Scientist: The target is heme-binding protein 2 from Engystomops pustulosus: MLAYRTSPLTSTVNKNPRKTGPPARTKLDIPEEYQHPAFCNGVECPKYRLVKKYPGFEHREYDATKWVSTPVTLDDEGTEAAYINLFKYINGSNSEGMHLSITSPVVVSFKLGYREPKTGTMSIFLSANLKNPPAPLNSNTFLQSYPKASLYVK

The starting nanobody, numbered sequentially along its chain, is: QVQLVESGGGLVQAGGSLRLACIASGRTSYILGEAWFRQAPGKEREFVAAIFLLSGTKYYGESVKGRFTISRDNAKNTVYLQMNRLKPEDTAVYFCAALGPSSGSGGGALFTFFWGQGTQVTVSS

Backbone model:
């Protein structure tokens, strides 16, 4: 049995564990420019700083992220239903009636195990400019926060 | 992966109508839904209408409800936006969007938006 919990940021780009701790500090080893993952297609995505490029991989430091999530049944109908729940949250079904800005990505995550998974979690990245996401109105919809992360990405 | 091409924009007098079309090509399997967004100069991109492919469920922005209708012809991989009773405030570049899997999604699915080039709609008073 293999069971693991992945962050939404790791589903397609990195299967290796991240290194512990930041790189050794030098005179000023901090990257100066934020970058976007290639799949963003001009829409706001989780931003990262390129720490170092290696043959075949690069070390990225992602800022903390916030997400709105809902359980998903892993079939076509379940996937649509889950997205509709999150879409409604983005478009006003929240405690403040807010219409939130369009972002990327939408991620479906699930635990790997002995049997093929039947359920998972669908999540939408919330804009970095949204400091205090409004509360969901639906009990199946919830907010998640992930801390700053160092990732090795192919 | 998915290419979207809009058409049907143009200049129209207030009160008039236009019909936009968006043809999808490439890897159109697994598109979850399609939508229209619009962007006026100096403003953020605004949601206009969406259609979800399995249920056919439709959603509209408040400013267009009752005036605009989204529909889809599955055989042609084409989504339409019928825009009636147009107002000068509807002037914008209209973008077709599709939510579909990104390249290389494996054991988990990662969905992102694919965008067309945009089509200009100008409503004169």
């Amino acid at each position: 049995m293999l069971a693991y919990r992945t962050s939404p940021l790791t589903s397609t780009v990195n299967k290796n564990p991240r290194k512990t701790g930041p790189p050794a500090r030098t005179k000023l080893d901090i990257p100066e420019e934020y970058q976007h993952p290639a799949f963003c297609n001009g829409v706001e995505c989780p931003k990262y700083r390129l720490v170092k490029k290696y043959p075949g991989f690069e070390h990225r430091e992602y800022d903390a992220t916030k997400w709105v999530s809902t359980p998903v049944t892993l079939d076509d109908e379940g996937t649509e239903a889950a997205y509709i729940n999150l879409f409604k949250y983005i478009n006003g079904s929240n405690s403040e009636g807010m219409h939130l800005s369009i972002t990327s990505p939408v991620v479906v995550s699930f635990k790997l195990g002995y049997r093929e998974p039947k359920t998972g979690t669908m999540s939408i990245f919330l804009s970095a400019n949204l400091k205090n996401p409004p509360a969901p109105l639906n009990s199946n919809t919830f907010l998640q926060s992930y801390p700053k992360a160092s990732l090795y990405v192919k | 992966q998915v290419q979207l091409v809009e058409s049907g924009g143009g200049l129209v007098q207030a009160g008039g109508s236009l019909r936009l079309a968006c043809i999808a090509s490439g890897r159109t399997s697994y598109i979850l839904g399609e939508a229209w967004f619009r962007q006026a100069p100096g403003k953020e991109r605004e949601f206009v209408a969406a259609i979800f492919l399995l249920s056919g469920t439709k959603y509209y922005g408040e400013s267009v409800k009752g005036r605009f209708t989204i529909s889809r012809d599955n055989a042609k991989n084409t989504v339409y936006l019928q825009m009636n009773r147009l107002k000068p405030e509807d002037t914008a570049v209209y973008f077709c969007a599709a939510l579909g899997p990104s390249s290389g999604s494996g054991g988990g699915a990662l969905f992102t938006f694919f965008w067309g080039q945009g089509t200009q709609v100008t409503v004169s008073s």

Colleague: The structures and outcomes here are computed predictions, plausible but never measured.

Scientist: Is changing the binder's CDR2 with F52M and S55Y likely to harm binding?

Colleague: Yes, likely very harmful. Phe52 rests against the target's helical residues Glu80, Tyr83, Ile84 and Phe87, and methionine loses Phe87. Tyr55 gives up serine's hydrogen bonds to target Glu80 for one to Glu77. Either loss could matter, and the starting design remains the running best.

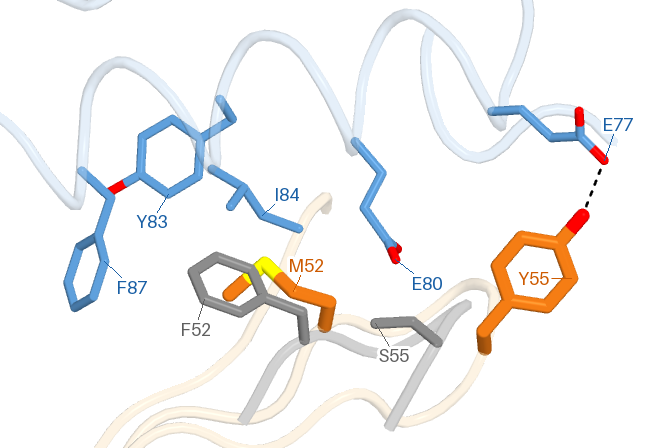
F52M and S55Y beside target Glu77, Glu80, Tyr83, Ile84 and Phe87, with old side chains gray, new ones orange and target residues blue. Dashes in these pictures mark polar contacts in a single prediction; the text follows the consensus of the predictions, so the two can differ.

Scientist: Suppose I claim that a variant with L32E in CDR1 and L110E in CDR3 binds about as well as the running best. True or false?

Colleague: False; predicted binding is far worse. Glu32 only grazes target Thr79 and Glu80, where leucine sat snugly. Glu110 keeps target Pro105 but loses Phe39, and the binder shifts. Placing carboxylates near an acid and on a nonpolar patch is probably costly, though their shares can't be separated.

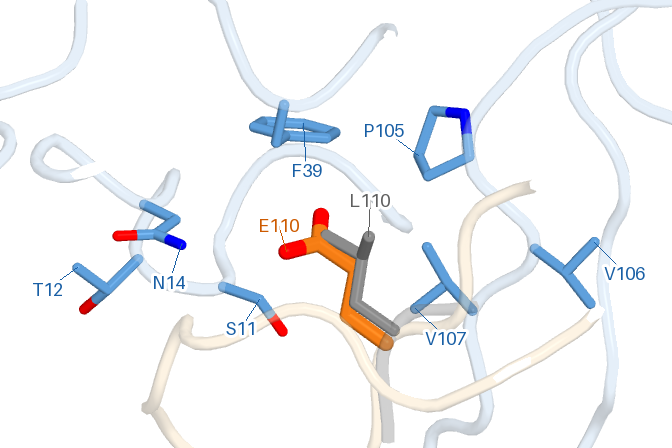
L110E with nearby target residues, including Phe39, Pro105, Val106 and Val107.

Scientist: Is S102A, in CDR3, neutral for binding?

Colleague: No, it's predicted to be beneficial. Ser102 hardly reaches the target's Phe39, whereas alanine settles against it, as does the binder's Thr112 now. A methyl group plausibly suits that aromatic ring better than a hydroxyl. Although binder Leu32 loses contact with target Glu80, this becomes the running best.

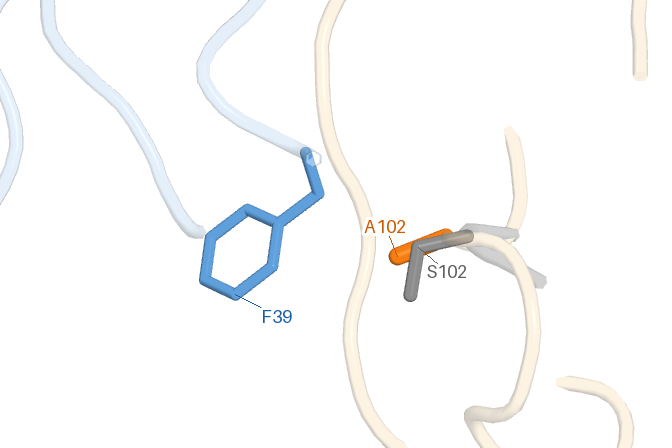
S102A beside target Phe39.

Scientist: Is G107T, in the same loop, likely to hurt?

Colleague: No, likely neutral. Gly107 has no lasting contact, while threonine touches the target's Met1. Chain ends are often mobile, which may make that contact worth little. Glycine stays.

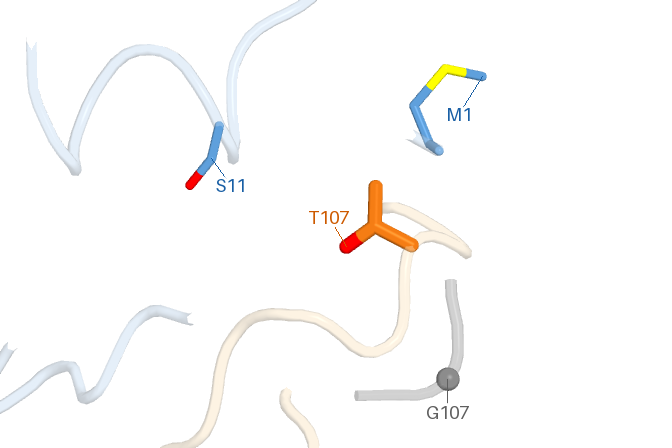
G107T near target Met1 and Ser11, with the old binder overlaid on the new pose.

Scientist: True or false: with F52L and A109T, binding about matches the running best?

Colleague: False; the variant is predicted to bind worse. Thr109 keeps alanine's backbone hydrogen bond with the target's strand residue Val108 and adds contact with its Phe110. But Leu52, like methionine, misses target Phe87, which binder Ala50 also loses, and binder Leu53 loses its backbone bond to target Glu80. I suspect the missing ring, though this pair doesn't isolate it.

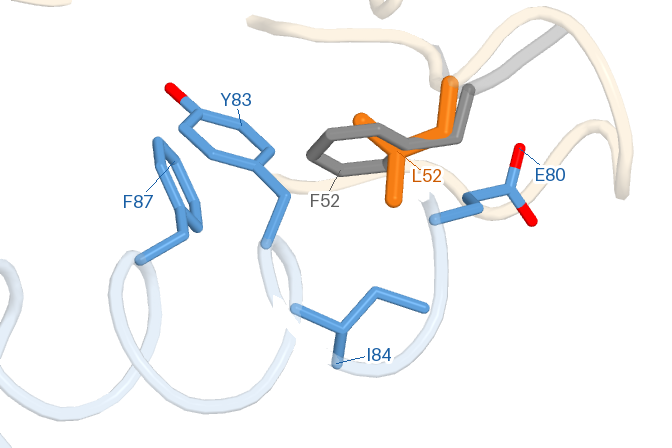
F52L among target Glu80, Tyr83, Ile84 and Phe87.

Scientist: Are Y59K in CDR2 and T112N in CDR3 neutral together?

Colleague: No, they're predicted to be detrimental. Tyr59 lies against target Ile84, Phe87 and Lys88. Lysine keeps only Phe87 and brings a positive charge near Lys88. Asn112 preserves threonine's contacts with target Phe39 and Ser104, so repulsion and lost packing at position 59 are the likelier explanation.

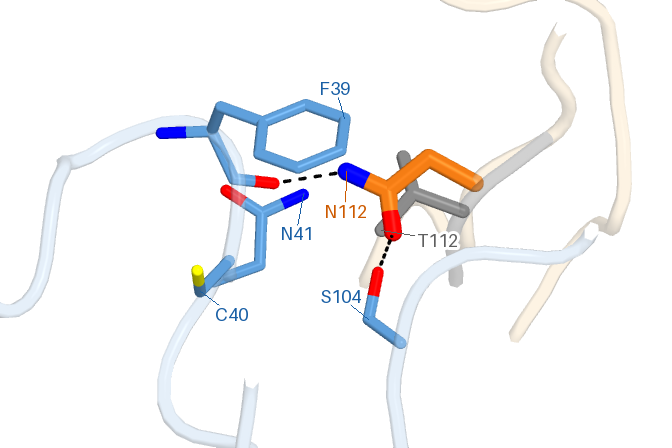
T112N beside target Phe39, Cys40, Asn41 and Ser104.

Scientist: Would F111Y in CDR3 be expected to harm binding?

Colleague: No, it's likely neutral. Either residue pairs its backbone with the target's strand at Val106, and the added hydroxyl finds no steady partner on the target. The running best keeps phenylalanine.

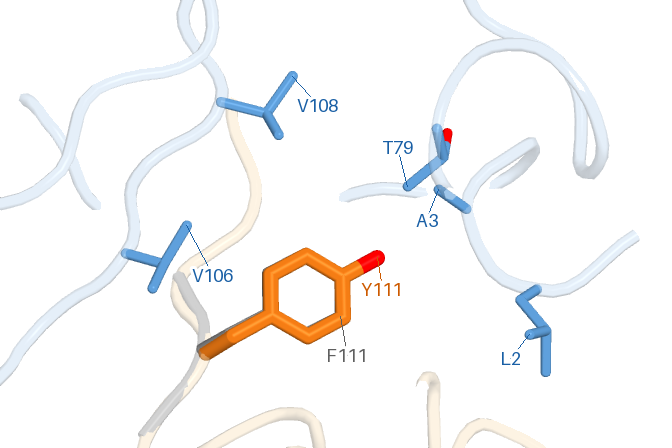
F111Y near target Leu2, Ala3, Thr79, Val106 and Val108.

Scientist: My next claim is that F111G with F113L leaves binding about equal. Is that true?

Colleague: It's false; the prediction is far worse. Gly111 loses the backbone bond to target Val106, perhaps because glycine is too flexible to hold a strand in place. Leu113 touches Val106 but gives up phenylalanine's packing on target Ile102 and backbone bond to Asn41. The binder moves, and its Leu110 and Thr112 no longer rest on target Phe39.

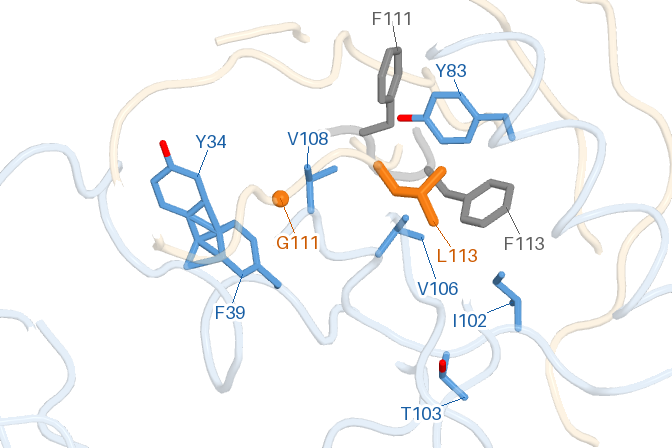
F111G and F113L with surrounding target residues, including Tyr34, Phe39, Ile102 and Val106.

Scientist: Is T112Q a neutral change?

Colleague: No, the prediction is detrimental. Thr112 hydrogen-bonds to the target's Ser104 and the backbone of its Phe39. Glutamine still touches Phe39 but loses those bonds, probably because its polar end extends too far. Some CDR2 contacts with target Glu80 and Phe87 also go.

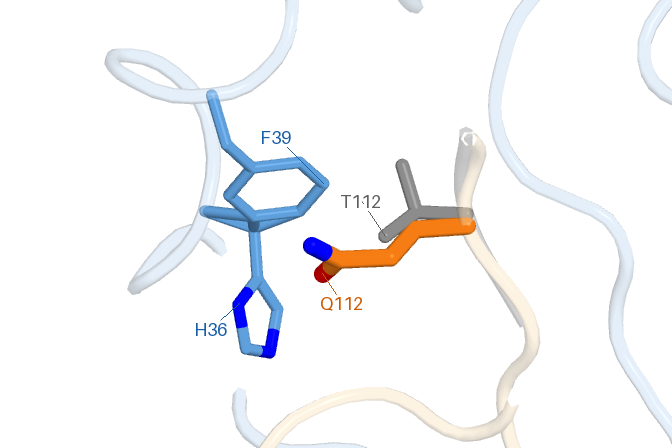
T112Q near target His36 and Phe39, with the old binder overlaid on the new pose.

Scientist: Are L99S and S103A, both in CDR3, likely to be harmful?

Colleague: Yes, likely very harmful. Leu99 spans the target's Tyr83 and Val106, linking helix and strand. Serine gains a hydrogen bond to Tyr83 but loses Val106. Position 103 has no steady contact either way, so I suspect the loss of leucine's hydrophobic bulk.

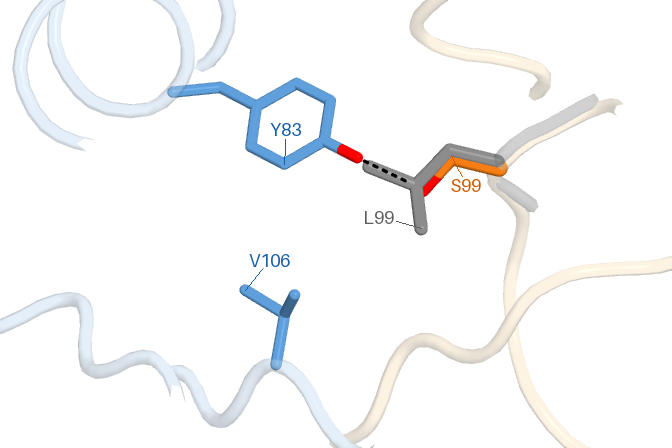
L99S beside target Tyr83 and Val106.

Scientist: True or false: the F52V variant and the running best bind about equally?

Colleague: False; it's predicted to bind far worse. Valine keeps target Glu80 and Ile84 but reaches neither Tyr83 nor Phe87. Here position 52 changes alone, and as with methionine and leucine, the Phe87 contact goes. The site appears to need a large aromatic side chain.

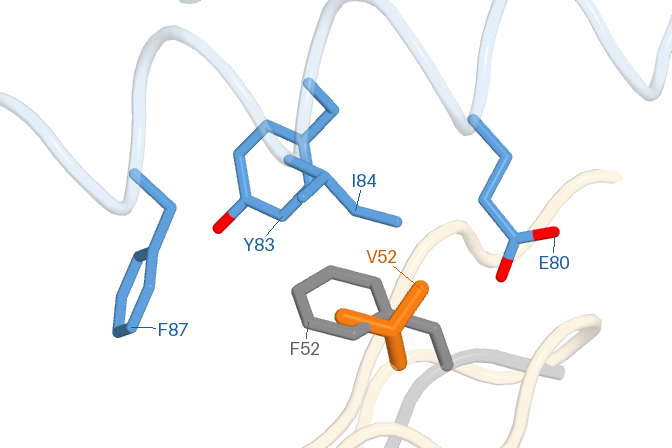
F52V among target Glu80, Tyr83, Ile84 and Phe87.

Scientist: Is S103E neutral as far as binding goes?

Colleague: Yes, predicted neutral. Neither serine nor glutamate holds a contact with the target, so the charge presumably stays in water. Serine is retained.

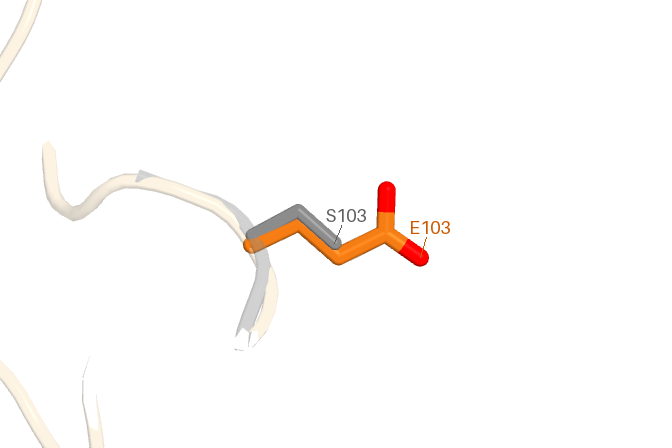
S103E, with no target residue close enough to be drawn.

Scientist: Is the opposite charge, S103R, likely to do harm?

Colleague: No, likely neutral too. Arginine also finds no partner, and binder Thr112 loses its packing on target Phe39 without evident cost. Position 103 seems indifferent to charge, and the running best stands.

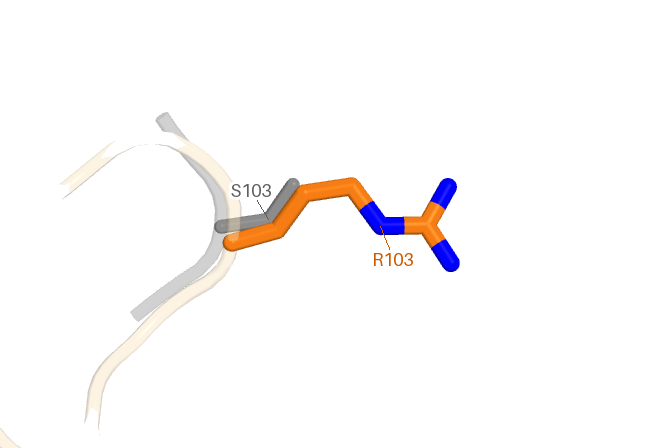
S103R, with no target residue close enough to be drawn.

Scientist: I claim that T112S with F113L binds about like the running best. True or false?

Colleague: False; it's expected to bind worse. Ser112 retains the contacts with target Phe39 but loses the hydrogen bond to Ser104. Leu113 keeps the backbone bond to target Asn41 this time, yet again misses Ile102. Either trimmed side chain could be responsible.

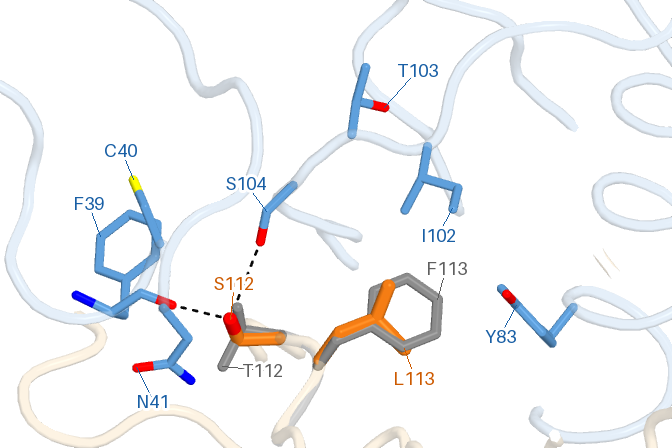
T112S and F113L with nearby target residues, including Phe39, Asn41, Ile102 and Ser104.

Scientist: Are L53R in CDR2 and P101L in CDR3 neutral as a pair?

Colleague: No, they're predicted to be beneficial, and the variant becomes the running best. Arg53 keeps leucine's backbone bond to target Glu80, and position 101 has no steady contact before or after. Binder Gly107, however, gains a backbone hydrogen bond with target Phe110. Removing proline may let CDR3 extend its strand pairing, and arginine may suit the acidic helix, though no salt bridge appears. Neither can be credited alone.

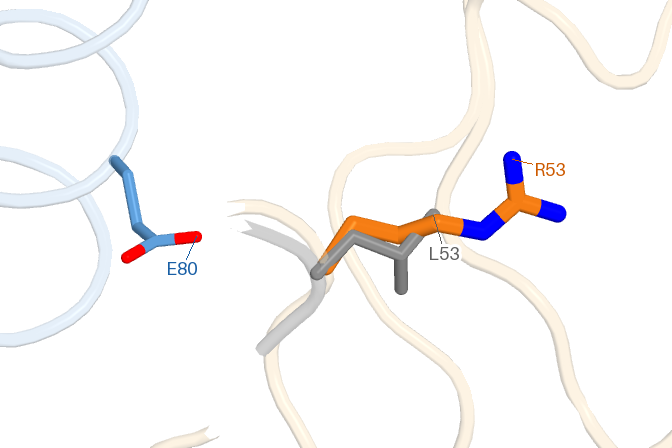
L53R beside target Glu80.

Scientist: Which design is best overall?

Colleague: That last one, carrying L53R, P101L and S102A. It is predicted to bind far better than the start, with a confidently modelled interface.

Its sequence is: QVQLVESGGGLVQAGGSLRLACIASGRTSYILGEAWFRQAPGKEREFVAAIFRLSGTKYYGESVKGRFTISRDNAKNTVYLQMNRLKPEDTAVYFCAALGLASGSGGGALFTFFWGQGTQVTVSS

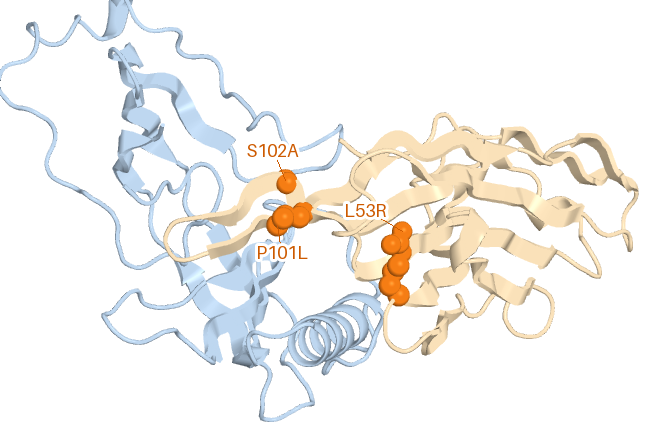
The final complex, with the target pale blue, the binder pale orange and the side chains that differ from the start as orange spheres.

Scientist: So what does this target want from a binder?

Colleague: On the target's helix, the predictions favor aromatic cover around Tyr83, Ile84 and Phe87, chiefly from the binder's Phe52, supported by Phe47 and Tyr59. Binder positions 53 to 55 hold target Glu80 through their backbones and the small hydroxyl side chain of Ser55, while hydrophobic Leu99 bridges target Tyr83 and Val106.

Along the target's strand, they favor backbone pairing from binder positions 107, 109 and 111, with either phenylalanine or tyrosine at 111. Target Phe39 suits the binder's nonpolar Ala102 and Leu110, with short, polar Thr112 bonding to its backbone and to Ser104. Binder Phe37, Phe113 and Trp115 cover target Ile102.

Binder position 103 tolerates either charge, but the predictions argue against aliphatic residues at 52 and glutamine at 112. On the less certain evidence of paired changes, they also disfavor acids at 32 and 110, lysine at 59, glycine at 111, and smaller side chains at 99 and 113.